Engineer: A proline in a surface loop marks this site on a bacterial molybdenum cofactor guanylyltransferase.

The target reads: MKNEKVNVGIVLAGGRSSRFGEPKAFFQDEATGKTWVELTVSKLLPLCDMVFVSANHENHSKLVALFVAEPSIEIIPDQTAFSEFGPLGGIYAVMVEANAYQKANFLVLPVDMPFLTPKEIGRLADYPNHFAKTAQANHYLVANIPYSREVLHHLLQDEQHRVRALLEKLHTKPLAFEEDAPFRNINHQNELF

The starting minibinder reads: SKTKEEQKKEIERLEDRVESLEIMLGFLAKRHNSIKDLYIETGKKVEADPGSEELRAEFAKLFGAFIINAAEYTKQYFIKKEYKKMLAEVKAL

Co-folded model of the target and the binder:
Amino acid sequence: MKNEKVNVGIVLAGGRSSRFGEPKAFFQDEATGKTWVELTVSKLLPLCDMVFVSANHENHSKLVALFVAEPSIEIIPDQTAFSEFGPLGGIYAVMVEANAYQKANFLVLPVDMPFLTPKEIGRLADYPNHFAKTAQANHYLVANIPYSREVLHHLLQDEQHRVRALLEKLHTKPLAFEEDAPFRNINHQNELF
Amino acid sequence: SKTKEEQKKEIERLEDRVESLEIMLGFLAKRHNSIKDLYIETGKKVEADPGSEELRAEFAKLFGAFIINAAEYTKQYFIKKEYKKMLAEVKAL
């Protein structure tokens, strides 16, 4: 068997969904009947030793119940000090819990890109310290990053909220994808019609 | 034929994999205890309301989760044992 670097998944499920009108993580896909968070986790599991789901304090219990029968999935709430820092705070909380995985690739995905497939995620896994880029956008929440607990802590202490700031500190490079459609994120429910 | 540097890299790779499996087994062991606690708690609710189909379904789901978690632990334990054997063989070269 070829030696491969260990992958760990991070699913960003802790976002507030003010524009969407309800928590995006639990929105059910009509075709499968599964929530967006379930779909997102299922795409990471084949590639990862563990998948950590970043939760806020309001949805933590529901996420625990949702994944109780799924080995290798852990639900991580925001830390108290950084509970209002969005995705950056969520990534930090996961890396505190995943401290033993310091040599792993951390594959980060948001829940609001339901059209991502195993093809895009598998390619991202092969490129350490890269984020996904398409012709239409830089997708900073779709990334393969190294363990970065200390960088994250400094950014949060400096009250940085944007994942882009983390990627800049890590010198994360763009990975180009030819098609935009898999990376379409949904921010309003009316975009589904 | 491998160089000494290639052998050293292979040893490091195998050691890293064993370490990652030990970490995963630790999380699975912790999860075992969490499922056990939920199972006991839900079992008490079923005893208090034996006609509830919802509580019985939750109880059955937790039992299934307990079995699945134990099976995954066992699988990963033997995968780790295989990697430890491979590591010992490479070190003996």

Analyst: All structures and outcomes here are computed, not measured, with each effect coming from a comparison of scores for predicted interfaces. Each candidate mutates the reference, our best binder so far.

Engineer: Take lysine in place of Ser20, tyrosine in place of Lys30 and tryptophan in place of Ile35. On the binder's first helix, Ser20 grazes target Val6, Asp49 and Tyr101, while the others brush target Glu97 and Val68, respectively.

Analyst: Predicted affinity is far lower, and no reliable pose emerges. Larger side chains may crowd the interface, but the blame can't be divided.

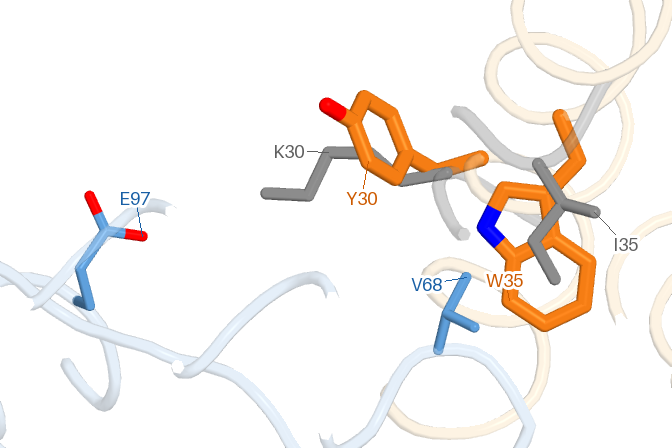
Tyrosine in place of Lys30 and tryptophan in place of Ile35, overlaid on the reference pose, with old side chains gray, new ones orange, and target Val68 and Glu97 blue. Each close-up shows one of several predicted models, with close polar atoms joined by dashes; only those that persist from model to model count as bonds in the text.

Engineer: What about valine in place of Arg17 and tyrosine in place of Phe27? The arginine forms a salt bridge with target Asp49, and the phenylalanine rests against target Met50, Phe52, Glu74 and Tyr101.

Analyst: That is far inferior by the score, with no dependable docking. Losing the charge pair or burying a hydroxyl could be responsible.

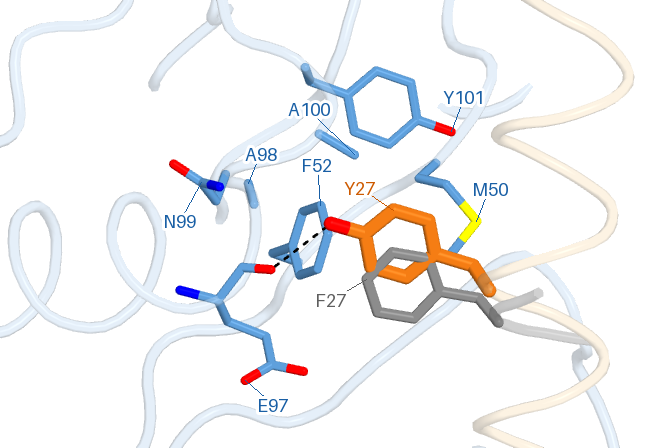
Tyrosine in place of Phe27, near target Met50, Phe52 and Tyr101.

Engineer: And just leucine in place of Phe27, against that same patch?

Analyst: Predicted affinity is much lower. The binder has no clear placement, suggesting that leucine can't replace the ring's broad, flat surface.

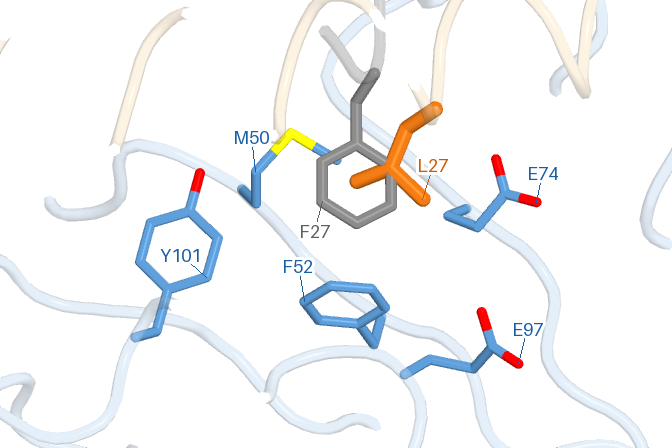
Leucine in place of Phe27, near target Met50, Phe52 and Tyr101.

Engineer: How does alanine fare in place of Ile23, which contacts target Ala100 and Tyr101?

Analyst: It is far superior by the score and becomes the reference. Alanine keeps the Tyr101 contact, while binder Arg31 loses target Val68. In this particular background, less bulk may help the helix settle.

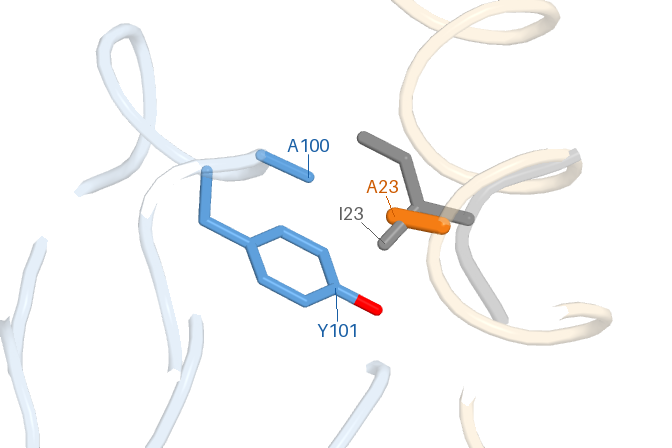
Alanine in place of Ile23, beside target Ala100 and Tyr101.

Engineer: Consider methionine in place of Arg17, the partner of target Asp49.

Analyst: Predicted affinity is far lower, and the pose is uncertain. Methionine is long but uncharged, so the salt bridge probably matters.

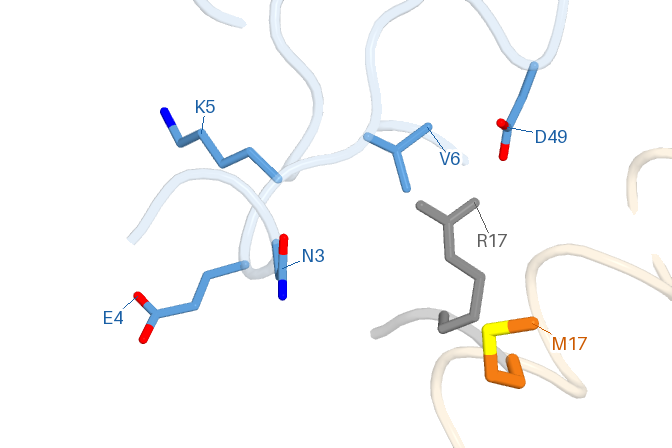
Methionine in place of Arg17, near target Val6 and Asp49.

Engineer: Suppose we have histidine in place of Arg17, leucine in place of Ala23 and isoleucine in place of Arg31. The first two meet target Asp49 and Tyr101. Arg31 touches target Pro71 and hydrogen-bonds to the target backbone at Phe67, Val68 and Glu70.

Analyst: By the score, this is greatly inferior. No trustworthy pose appears, plausibly because two polar anchors go at once.

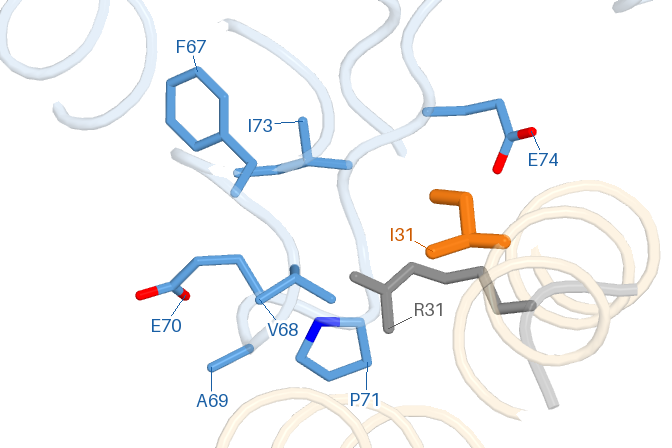
Isoleucine in place of Arg31, overlaid on the reference pose near target Phe67, Glu70 and Pro71.

Engineer: What of lysine in place of Arg13, which lies against target Glu4, plus glutamate in place of Asp16, which pairs with target Lys103?

Analyst: Predicted affinity is lower. The lysine only skims Glu4, and the glutamate touches Lys103 without a salt bridge. Keeping the charges apparently doesn't preserve the geometry.

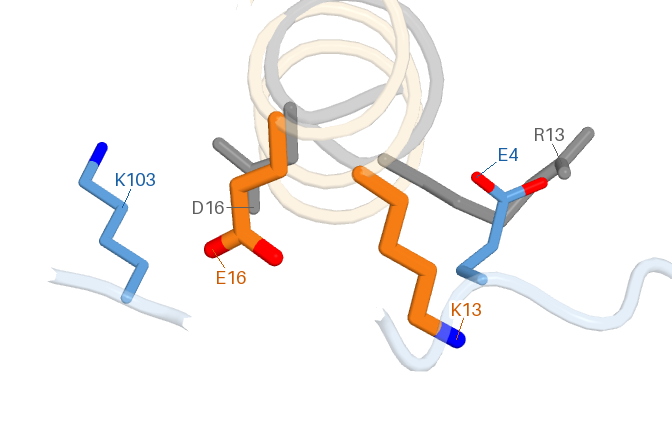
Lysine in place of Arg13 and glutamate in place of Asp16, with target Glu4 and Lys103.

Engineer: On the second helix, Ala65 sits against target Val68 and Ala69. What does tyrosine do in its place?

Analyst: It leaves predicted affinity far lower, with no convincing pose. There is probably too little room for a ring against that loop.

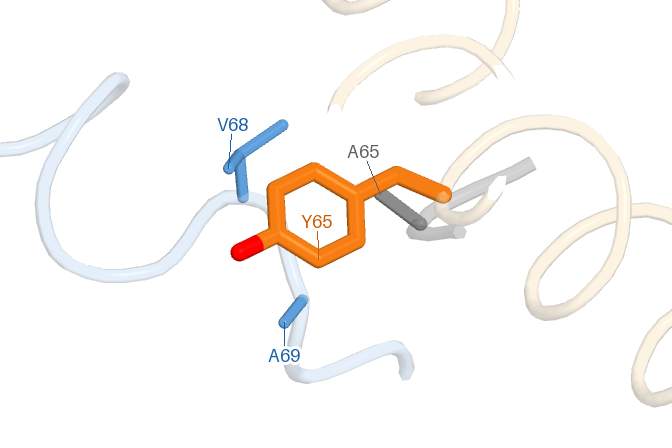
Tyrosine in place of Ala65, facing target Val68 and Ala69.

Engineer: And lysine in place of Arg31, which bonds to that loop's backbone?

Analyst: Predicted affinity is higher, so lysine is carried forward. It hydrogen-bonds to the target backbone at Phe67, Glu70 and Ile73, and contacts target Val68 and Pro71. Its compact amine may fit among the carbonyls better than arginine's wide tip.

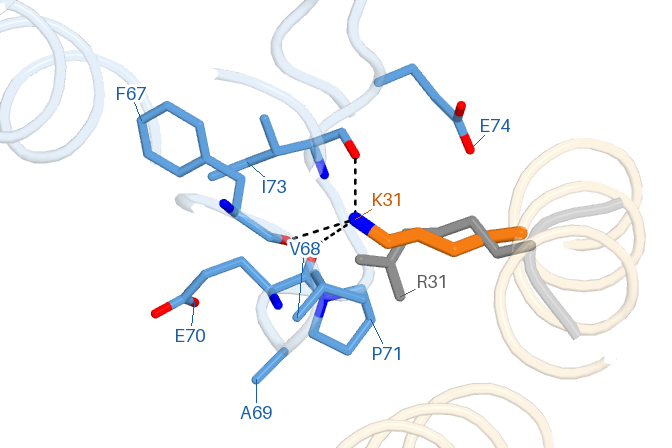
Lysine in place of Arg31, among target Phe67, Glu70 and Ile73.

Engineer: How about isoleucine in place of Leu38, which brushes target Val64 and Val68?

Analyst: The score is about level, and the reference stays. Isoleucine grazes only Val64, but there was probably little packing to lose.

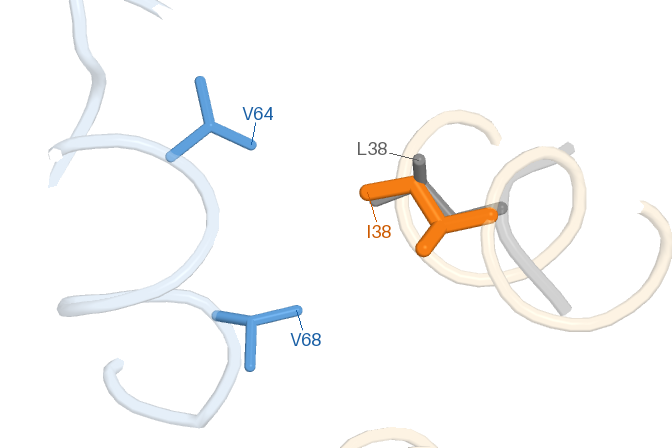
Isoleucine in place of Leu38, near target Val64 and Val68.

Engineer: What happens with valine in place of Lys31, the hydrogen-bond donor to the target loop?

Analyst: The candidate is far inferior by the score and can't be placed reliably. Valine's short, nonpolar side chain can't make those bonds, which likely explains it.

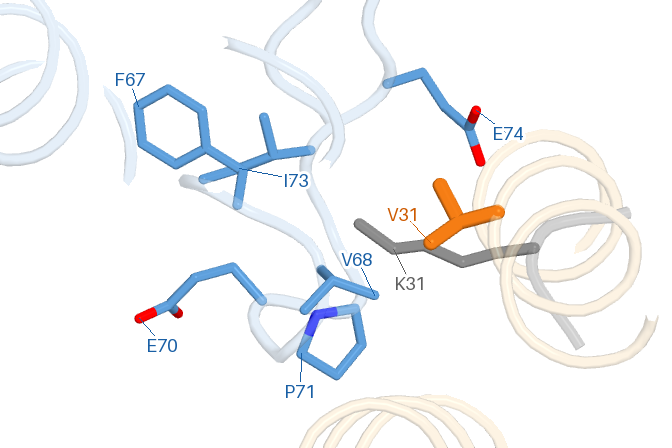
Valine in place of Lys31, overlaid on the reference pose near target Phe67, Glu70 and Ile73.

Engineer: Take valine in place of both Ile35, which skims target Val68, and Phe66, which has no consistent target contact.

Analyst: This pair is superior by the score and joins the reference. Val35 now nestles against Val68. Binder Phe27 reaches target Glu97, binder Ile68 meets target Ala69, and binder Asn69 hydrogen-bonds to the target's Val68 backbone. The helices may seat more closely, though neither mutation can claim the credit.

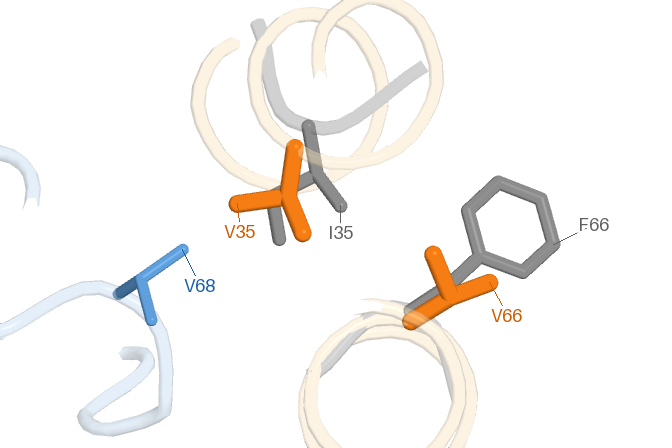
Valine in place of Ile35 and Phe66, with target Val68.

Engineer: Now consider arginine in place of Lys31, methionine in place of Val35 and leucine in place of Ala65. All three originals contact the target loop at Val68.

Analyst: Predicted affinity is much lower. Arginine still bonds to the backbone, leucine keeps alanine's contacts, and binder Ser20 gains a hydrogen bond to target Asp49. But methionine hardly reaches Val68, and the contacts just gained by binder Phe27, Ile68 and Asn69 vanish. The combined bulk may push the helices off the loop.

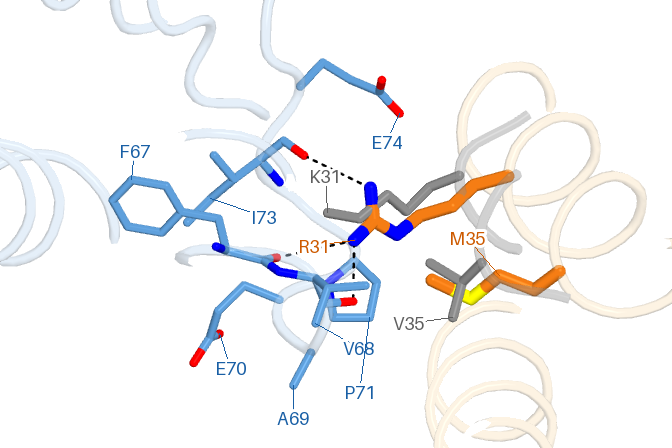
Arginine in place of Lys31 and methionine in place of Val35, near target Phe67, Val68 and Ile73.

Engineer: And methionine in place of Leu38, at the fringe of target Val64 and Val68?

Analyst: Predicted affinity is essentially unchanged, so leucine stays. Methionine makes fuller contact with both valines, and the contacts don't explain why that brings no gain.

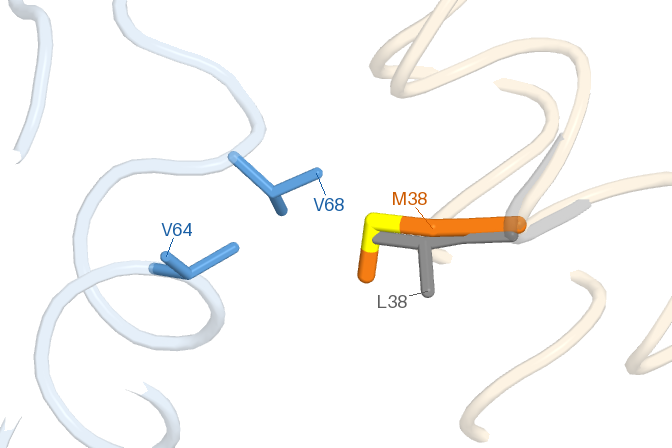
Methionine in place of Leu38, beside target Val64 and Val68.

Engineer: What if that mutation comes with isoleucine in place of Ala23 and glycine in place of Glu72? The alanine currently touches target Ala100 and Tyr101, and the glutamate touches target Pro71.

Analyst: Predicted affinity is higher, and all three enter the reference. Ile23 keeps both contacts, Met38 meets both valines, and Gly72 scarcely reaches the proline. Binder Met24 loses a backbone hydrogen bond to target Tyr101. The contacts don't settle the cause, and since alanine won earlier, the preference at position 23 may depend on context.

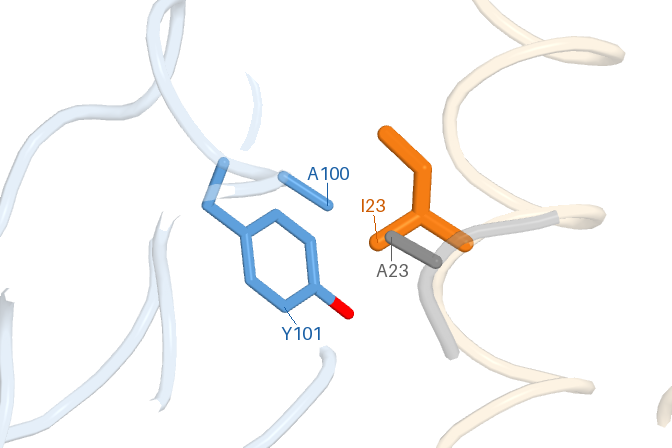
Isoleucine in place of Ala23, beside target Ala100 and Tyr101.

Engineer: How about methionine in place of Lys31, on the target loop's backbone, with isoleucine in place of Met38, on those valines?

Analyst: That is far inferior by the score, without a credible pose. Isoleucine at 38 was tolerated before, so losing the amine is the likelier cause.

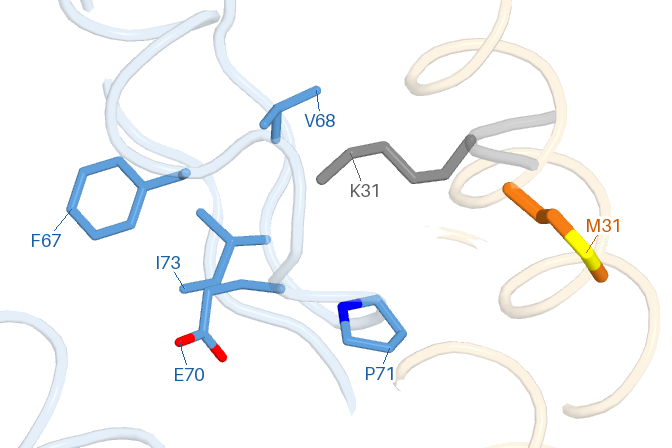
Methionine in place of Lys31, overlaid on the reference pose near target Phe67, Glu70 and Ile73.

Engineer: And isoleucine in place of Ser20, which now rests on target Val6?

Analyst: Predicted affinity ends up far lower, and the docking is unresolved. A bulky, branched side chain may not fit so near target Asp49.

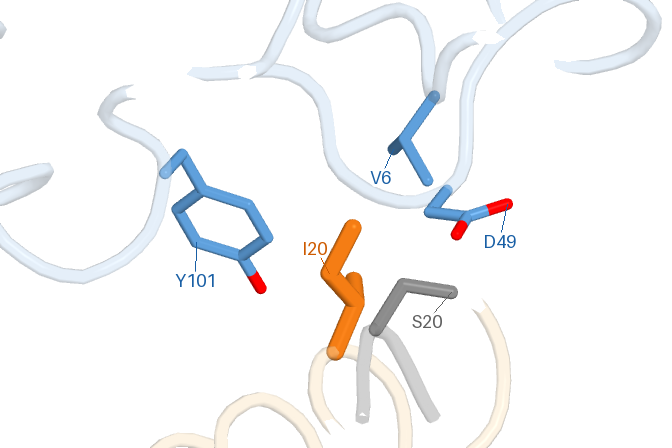
Isoleucine in place of Ser20, near target Val6, Asp49 and Tyr101.

Engineer: Take isoleucine in place of Arg13, glutamine in place of Ile23 and aspartate in place of Phe27. Arg13 now lacks a regular partner, Ile23 meets target Ala100 and Tyr101, and Phe27 covers target Met50, Phe52, Glu97 and Tyr101.

Analyst: By the score, it is far inferior. Ile13 touches target Glu4, Gln23 keeps both contacts, and binder Ser20 hydrogen-bonds to target Asp49. Asp27 retains Met50 and hydrogen-bonds to Tyr101, but loses Phe52 and sits near the negative Glu97. Repulsion and lost aromatic packing probably contribute.

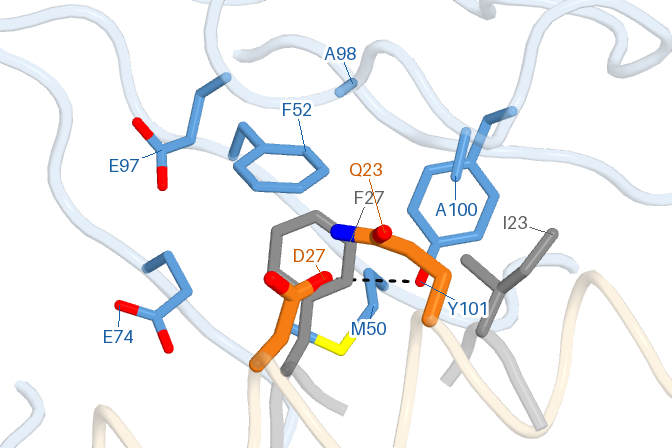
Aspartate in place of Phe27 and glutamine in place of Ile23, near target Met50, Phe52, Glu97 and Tyr101.

Engineer: Which design comes out best overall?

Analyst: The one carrying Lys31, Val35, Met38, Val66 and Gly72, with Ile23 restored. Its predicted affinity is far higher than the starting design's, and its interface is modelled with confidence.

Its sequence is: SKTKEEQKKEIERLEDRVESLEIMLGFLAKKHNSVKDMYIETGKKVEADPGSEELRAEFAKLFGAVIINAAGYTKQYFIKKEYKKMLAEVKAL

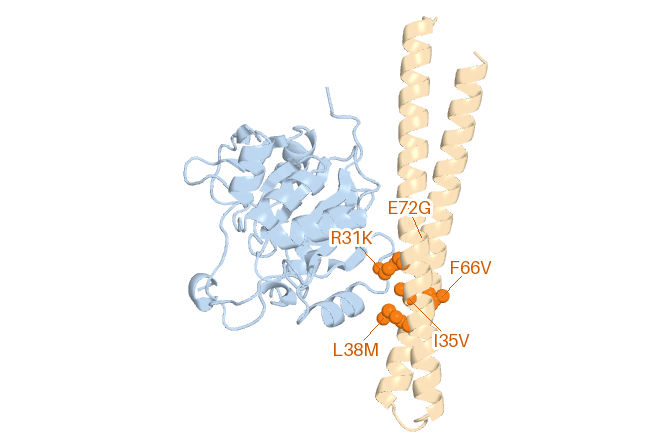
The final complex, with the target pale blue, the binder pale orange and side chains that differ from the start as orange spheres.

Engineer: So what does this target want from a binder?

Analyst: The predictions favor three anchors on the binder: arginine at 17 to pair with target Asp49, phenylalanine at 27 to cover target Met50, Phe52 and Tyr101, and lysine at 31 to bond to the backbone around target Pro71. Around them, they favor small residues at 20 and 65, alanine or isoleucine at 23 depending on context, and a compact hydrophobic residue at 35, though valine there appears only alongside Val66. Position 38 accepts leucine, isoleucine or methionine. They disfavor nonpolar side chains at 17 or 31, an aliphatic or acidic one at 27, and added bulk at 20 or 65.